Mutating a Minibinder Against a Vibrionaceae Sensor/Response Regulator Hybrid

A proline at the very end of the target chain marks one edge of this binding site, which otherwise consists of helical surfaces and short loops. The target is a probable sensor/response regulator hybrid from Vibrionaceae, possibly just one domain of it. All structures here are models, and every effect on binding is predicted from them rather than measured.

Target sequence: MLVVDDIKMNQIIIKEMLSKLSIKPDITNNGIEALEAAKSKEYDIILMDCRMPEMDGFEATTKLRERAFKRPIIALTASTTKTERALCFDSGMDDVLTKPYRAADLLHLLTKWCHP

Starting design: ESARERERMYREFFGERLDLLMEIARDFMERMAENGFSREEIERFLGREGARLRRMIREARERRLDERGLRRMWLRFLFRFYREYEREVEERRR

Backbone model:
Amino acid sequence: MLVVDDIKMNQIIIKEMLSKLSIKPDITNNGIEALEAAKSKEYDIILMDCRMPEMDGFEATTKLRERAFKRPIIALTASTTKTERALCFDSGMDDVLTKPYRAADLLHLLTKWCHP
Amino acid sequence: ESARERERMYREFFGERLDLLMEIARDFMERMAENGFSREEIERFLGREGARLRRMIREARERRLDERGLRRMWLRFLFRFYREYEREVEERRR
């Protein structure tokens, strides 16, 4: 699993939550780092924050799909607007997780896109 | 002595994860109440899932699973816990 988020507090929160689900994510700070990590390692799922400096999640997702990355990419977004949602799917994301999310919401997403 | 060490590891493993399990269980309870489940129905569901958890822990001890094996069983339990919750809610909606 790869988690892409530029905010340190968000990284800490999701890392702790995933740890208690017995999942150890790699964490990157922006879309550029995410592209580099995906060259080095095969991830079975990516949680991609949409709005980040340098390279946002939409552009990073587009580039991952151009490189034939086929695994699930899940948008992390604070916005519930139809416009934002459309951008997520148009860039090649498979699903959306709205912030703030609870442990049960993260577990739901994992049951939908992952197999133990 | 290795049995004592394994039991200590099991207690630490599940102890570190108990608060997340309780958080998920509380969330399921709230959602079930919103979907019209009685307190008795919710308690029956949680009782059934609690029994499944106890069986999983017993199996882990019998098989002398290491930490990696515990992590796999834990994740499988949580996935099943969510699917059983989903099944309850879907059946209610019919």
């Amino acid at each position: 699993m790869l988690v892409v988020d530029d905010i340190k507090m968000n990284q800490i929160i999701i890392k702790e939550m995933l740890s208690k689900l017995s999942i150890k994510p790699d964490i990157t700070n922006n879309g550029i780092e995410a592209l580099e990590a995906a060259k080095s390692k095969e991830y079975d799922i990516i949680l991609m924050d949409c709005r980040m400096p340098e390279m946002d999640g939409f552009e990073a997702t587009t580039k991952l799909r151009e490189r034939a990355f086929k695994r699930p990419i899940i948008a992390l977004t604070a916005s519930t607007t139809k416009t934002e949602r459309a951008l997520c799917f148009d860039s090649g994301m498979d699903d959306v997780l709205t912030k703030p999310y609870r442990a049960a919401d993260l577990l739901h997403l994992l049951t939908k896109w992952c197999h133990p | 002595e290795s049995a004592r060490e394994r039991e200590r590891m099991y207690r630490e493993f599940f102890g570190e994860r108990l608060d997340l399990l309780m958080e998920i269980a509380r969330d399921f309870m709230e959602r079930m109440a919103e979907n019209g489940f009685s307190r008795e129905e919710i308690e029956r569901f949680l009782g059934r899932e609690g029994a499944r958890l106890r069986r999983m822990i017993r199996e882990a001890r019998e098989r002398r699973l290491d930490e990696r094996g515990l992590r796999r069983m834990w994740l499988r339990f949580l996935f099943r816990f969510y699917r059983e919750y989903e099944r309850e809610v879907e059946e209610r909606r019919r």

The binder has 94 residues and meets the target with helices 1 and 3. Each round mutates the best design so far and is compared with it.

Round 1. L18D, in helix 1, ranks far worse. Binder L18 has no steady contact with the target, yet the mutant cannot be placed with confidence, so contacts do not explain the result. A charge in place of leucine may disturb the binder's own packing.

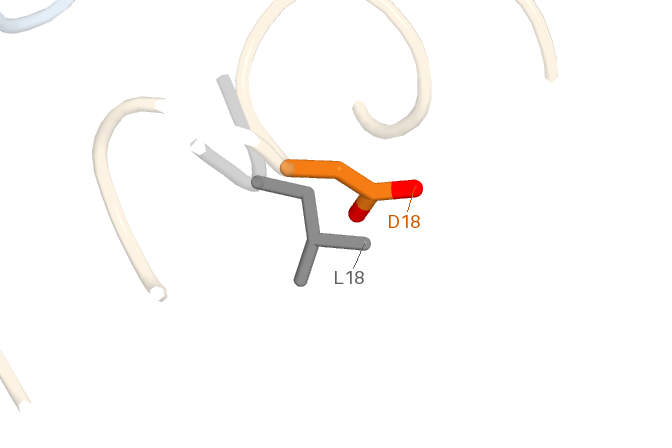
L18D, with no target residue close enough to draw; close-ups show the old side chain in gray, the new one in orange and target residues in blue. These views use one predicted model apiece and draw its polar contacts as dashes; the text goes by what most predictions agree on, which may be fewer bonds.

Round 2. L78M, F79K and E86Q, all in helix 3, are predicted to destabilize the complex severely. Binder L78 lies against target L21 and L107, F79 against target L107, L110, T111 and C114 through P116, and E86 grazes target H108. The mutant has no reliable pose. Lysine in the largely nonpolar site of F79 is the likeliest cause, though it is not tested alone.

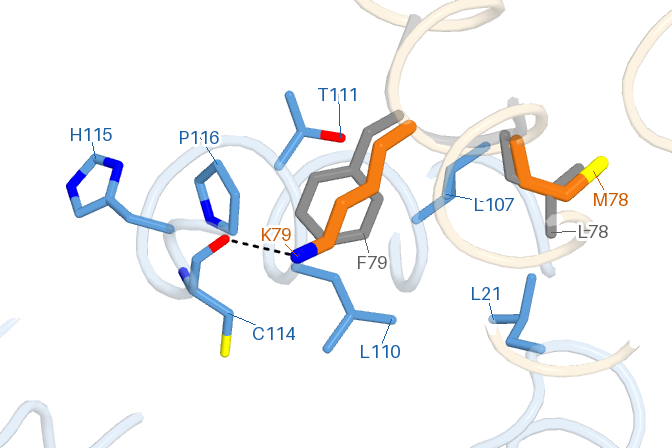
F79K and L78M with target L21, L107, L110, T111 and C114 through P116.

Round 3. D27E, in helix 1, comes out far behind in the prediction. The aspartate forms a salt bridge with target R102 and rests on target A104, close to the like charge of target D105. Glutamate keeps the charge but yields no dependable pose, suggesting that its extra methylene is hard to fit here.

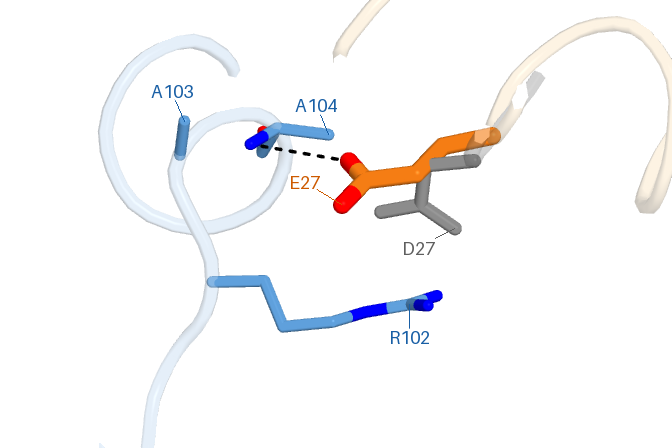
D27E with target R102, A103 and A104.

Round 4. L78I with F79Y is greatly inferior by the score. Both original residues pack against target L107, and the mutant's placement is uncertain. The changes look conservative, but isoleucine branches next to the helix backbone and tyrosine adds a hydroxyl that needs a partner. Either could spoil a close fit.

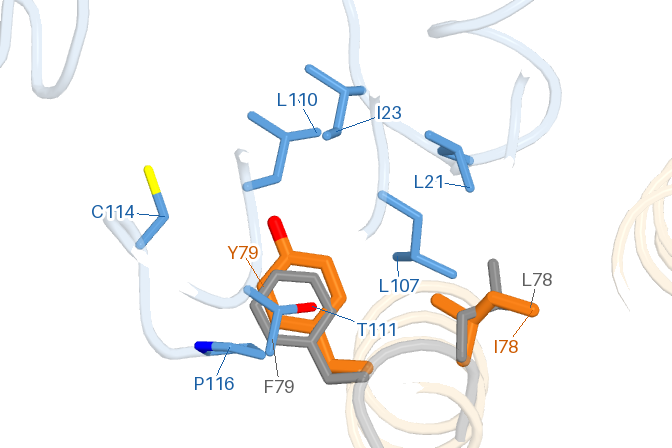
F79Y and L78I with target L21, I23, L107, L110, T111, C114 and P116.

Round 5. D27P is expected to hurt badly. Proline cannot pair with target R102 as aspartate does, and it lacks the amide hydrogen that a helix needs. Both defects may contribute to the absence of a convincing pose.

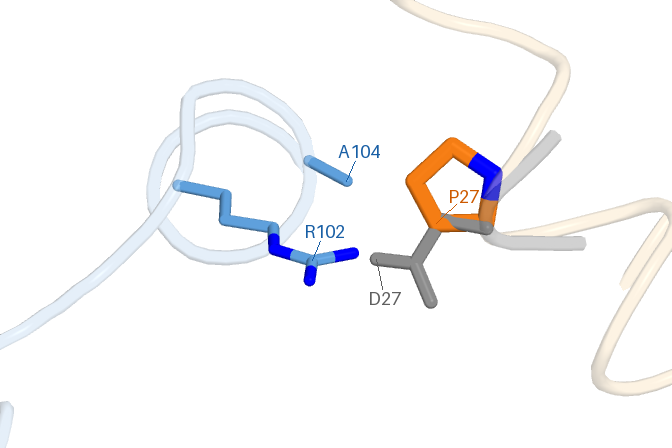
D27P with target R102 and A104.

Round 6. I24Q, W74M and E86T together rank much worse. In helix 1, I24 covers target A103 and L107. In helix 3, W74 packs on target L21 and hydrogen-bonds to the backbone of target K20. The mutant has no settled pose. Glutamine brings polarity to a nonpolar patch and methionine cannot supply the indole's hydrogen bond, but these effects cannot be separated from each other or from E86T.

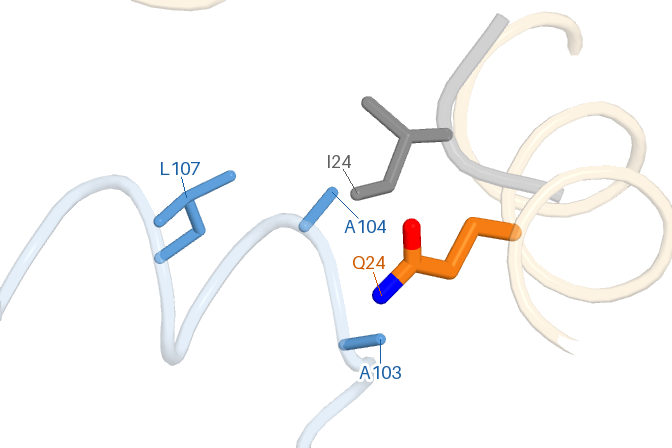
I24Q with target A103, A104 and L107.

Round 7. R71G with W74R, both in helix 3, is predicted to be strongly destabilizing. Binder R71 lies on target S22, near the like charge of target K24, while W74 sits on target L21. No trustworthy pose emerges. Arginine at 74 would put a positive charge beside target K20 and remove an aromatic surface, which may account for the loss.

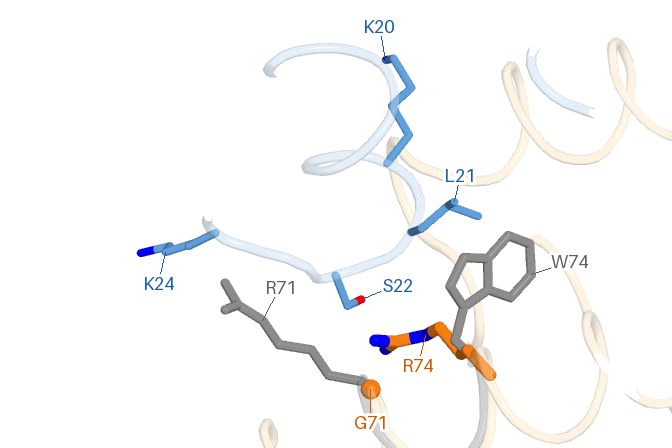
W74R and R71G with target K20, L21, S22 and K24.

Round 8. I24M with Y82L falls far behind in the prediction. Binder I24 packs on target A103 and L107, and Y82, in helix 3, touches target L107 and T111 and hydrogen-bonds to target H108. Both replacements are hydrophobic, yet the mutant's position is unresolved. Shape may therefore matter at one or both sites.

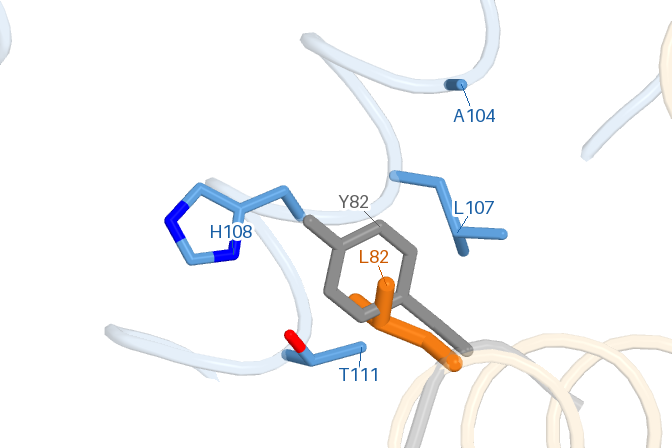
Y82L, laid onto the earlier design's pose, with target A104, L107, H108 and T111.

Round 9. F79W with Y82H is far inferior by the score. The original rings share target L107 and T111, and exchanging them leaves no credible pose. Tryptophan may be too large for the space that F79 fills, although histidine could also contribute.

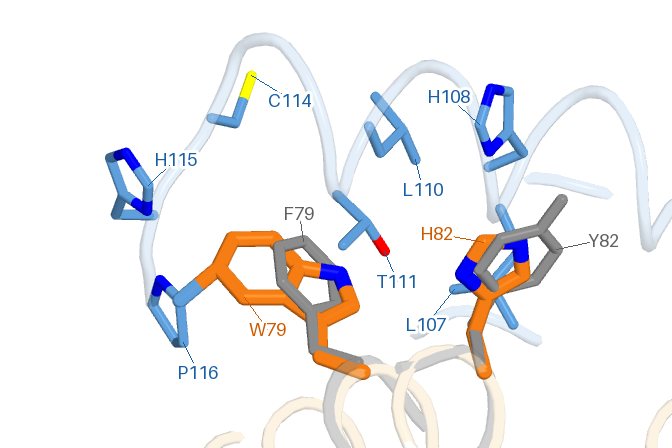
F79W and Y82H with target L107, H108, L110, T111 and C114 through P116.

Round 10. L20F with L78M is predicted to stabilize the complex, and the pair becomes the best design so far. In helix 1, F20 keeps the leucine's contacts with target K20, L21 and A103, while M78 stays on target L21 and L107. The partners are unchanged, so the gain may come from a larger ring or a flexible methionine filling the space better. Neither can be credited alone, but M78 is evidently tolerated here, which adds to the suspicion of F79K in round 2.

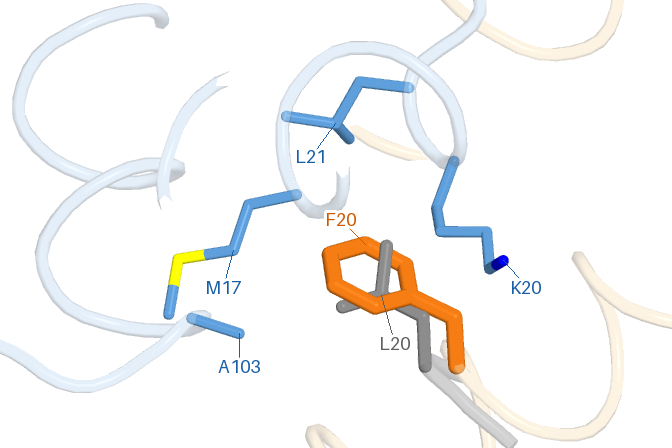
L20F with target M17, K20, L21 and A103.

Round 11. M78V with Y82N ranks worse. Valine still reaches target L21 and L107. Asparagine keeps target L107 but loses target H108 and T111, and binder E86 takes up a hydrogen bond to that histidine. Since this bond is replaced, the short, branched valine may be the larger problem, though the pair leaves that open.

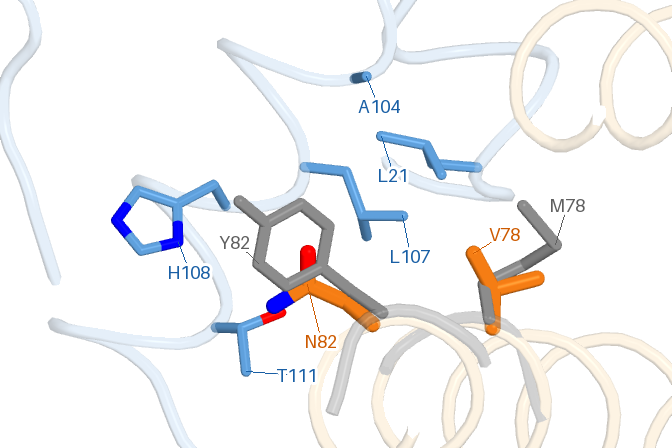
Y82N and M78V with target L21, A104, L107, H108 and T111.

Round 12. F20Y with F28Y, both in helix 1, is expected to hurt considerably. Y20 retains target K20, L21 and A103, and Y28 brushes target L107 as well as the A104 that F28 grazes. Such similar contacts do not explain the loss. One possibility is the cost of burying a hydroxyl without a partner.

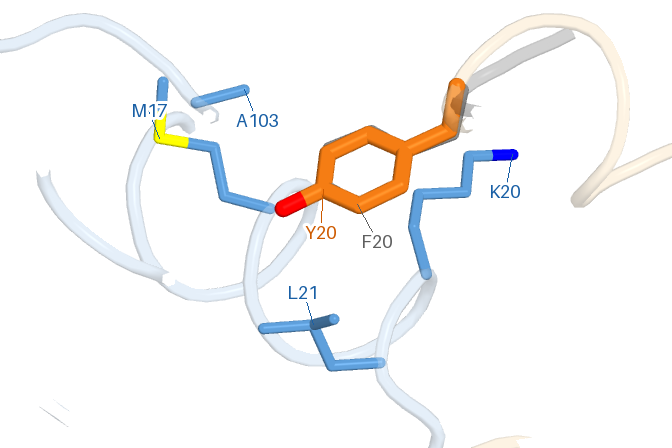
F20Y with target M17, K20, L21 and A103.

Round 13. E16Q, R31Q and F79S come out far behind in the prediction. In helix 1, E16 rests on target K20 and R31 forms a salt bridge with target D105. The mutant, which cannot be placed reliably, neutralizes both and removes the ring that reaches from target L107 to P116. Every replacement of F79 has accompanied a large loss, though always with other mutations.

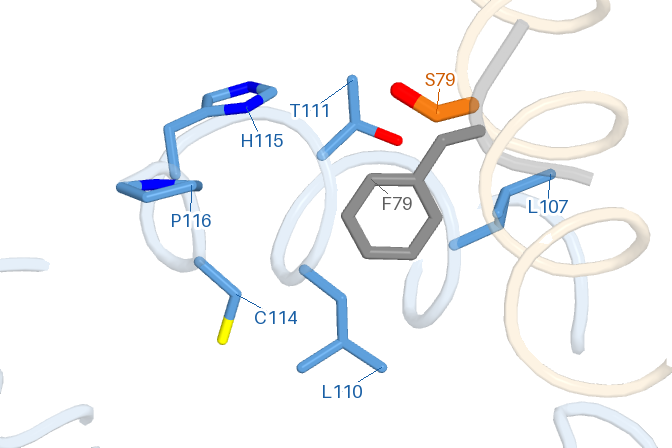
F79S with target L107, L110, T111 and C114 through P116.

Round 14. D19P is much inferior by the score. Binder D19 pairs with target K20 in the starting design but has no steady partner in the best design so far. The lack of a clear pose more likely reflects proline distorting helix 1 immediately before F20.

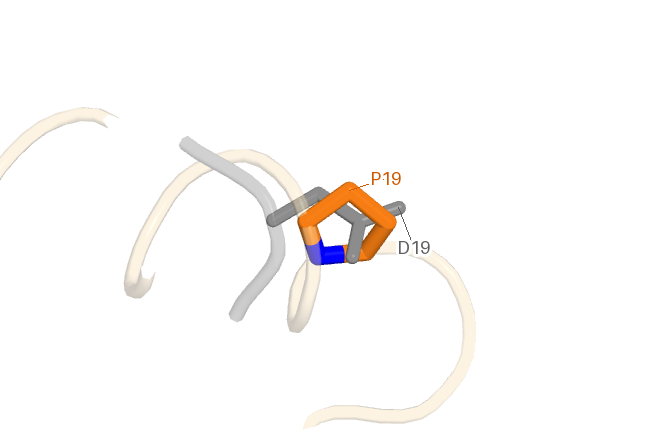
D19P, with no target residue near enough to be drawn.

Round 15. E16K, E23D and R31E, all in helix 1, are predicted to destabilize the complex greatly. Binder K16 trades packing on target K20 for a backbone hydrogen bond with it, and D23 loses a glancing contact with target A103. Binder E31 forms a salt bridge with target R102 in place of the one R31 makes with target D105. Either charge reversal could be costly, since each changes how helix 1 meets a charged patch.

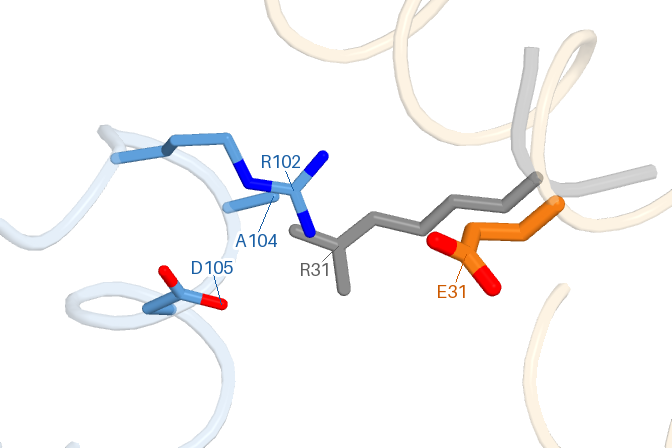
R31E with target R102, A104 and D105.

Round 16. R71G is expected to help, and it is carried forward. Glycine only skims target S22, where arginine packs, but it removes the positive charge near target K24. Relief of that repulsion plausibly outweighs the lost contact. The result also points to W74R as the harmful change in round 7, although the background differs.

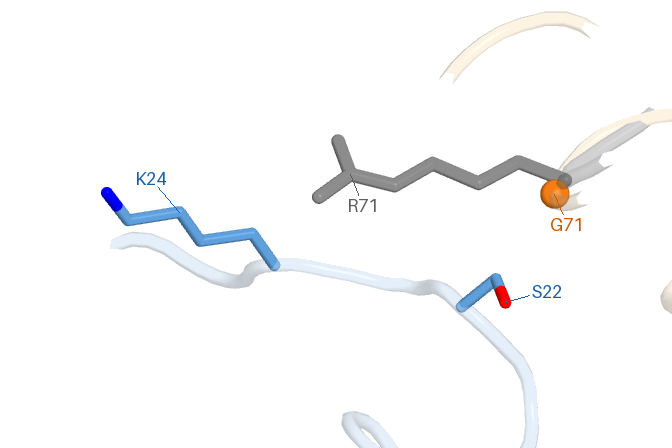
R71G with target S22 and K24.

Round 17. F28L, R68E and Y82A come out ahead in the prediction, and all are kept. Binder L28 grazes target A104 as before, and position 68 in helix 3 has no steady contact either way. A82 keeps target L107 and gives up target H108 and T111, while binder E86 now packs on and hydrogen-bonds to H108. A smaller residue at 82 may make room for the glutamate, but the same bond appears in round 11 without a gain, and no mutation here is isolated.

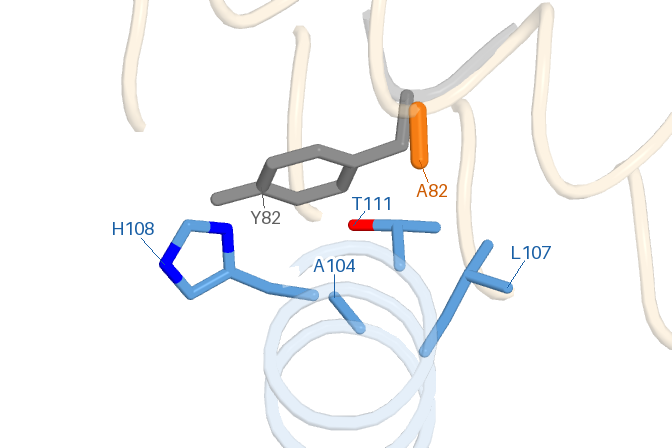
Y82A with target A104, L107, H108 and T111.

Round 18. R31E ranks far worse. Arginine pairs with target D105 despite lying near target R102. Glutamate pairs with R102 instead and faces the like charge of D105, while binder D27 loses its own bridge to R102. New contacts from binder A82 and R83 to target T111 do not compensate. The acids at 27 and 31 apparently compete for one arginine, and this mutation could account for much of the loss in round 15.

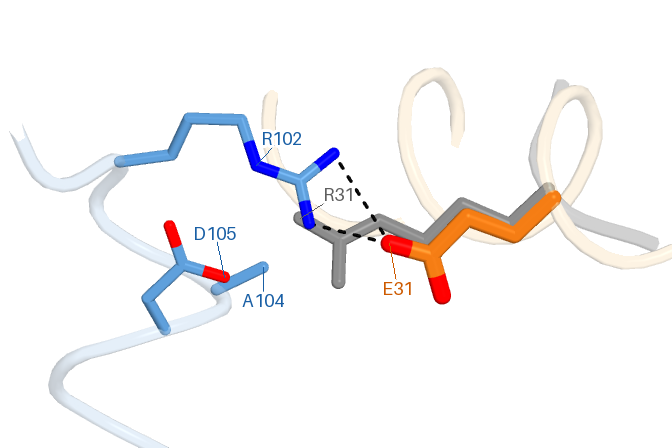
R31E with target R102, A104 and D105.

The best design overall comes from round 17 and carries L20F, F28L, R68E, R71G, L78M and Y82A. It ranks far better than the start, and its interface is predicted with confidence.

Final design: ESARERERMYREFFGERLDFLMEIARDLMERMAENGFSREEIERFLGREGARLRRMIREARERRLDEEGLGRMWLRFMFRFAREYEREVEERRR

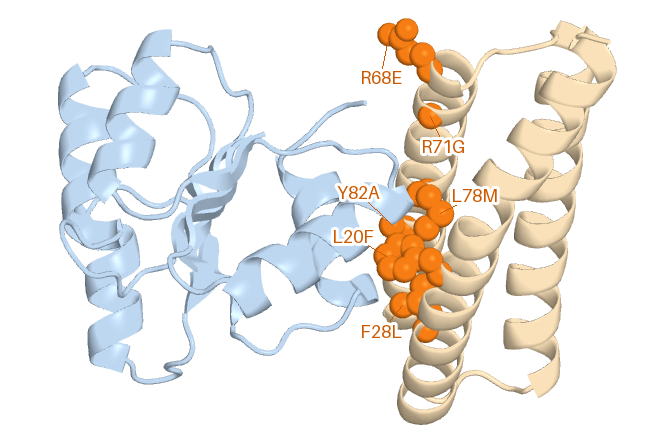
The whole final complex, with the target in pale blue, the binder in pale orange and side chains that differ from the start as orange spheres.

For this target, the predictions favor a closely fitted nonpolar center over target L21, A103 and L107. The binder supplies it with phenylalanine at 20, isoleucine at 24 and methionine at 78. Phenylalanine at 79 extends the packing toward target P116, alongside binder L75 and R76, and tryptophan at 74 combines packing with a hydrogen bond to the target backbone. Most of these preferences rest on grouped mutations.

At the rim, the predictions favor aspartate at 27 for target R102, arginine at 31 for target D105, and glycine over arginine at 71 near target K24. Alanine suffices at 82, with binder E86 engaging target H108. They disfavor proline within helix 1, an acid at 18 or 31 and a longer acid at 27. With less certainty, they also argue against polar or charged groups in the nonpolar center and branching next to the backbone at 78.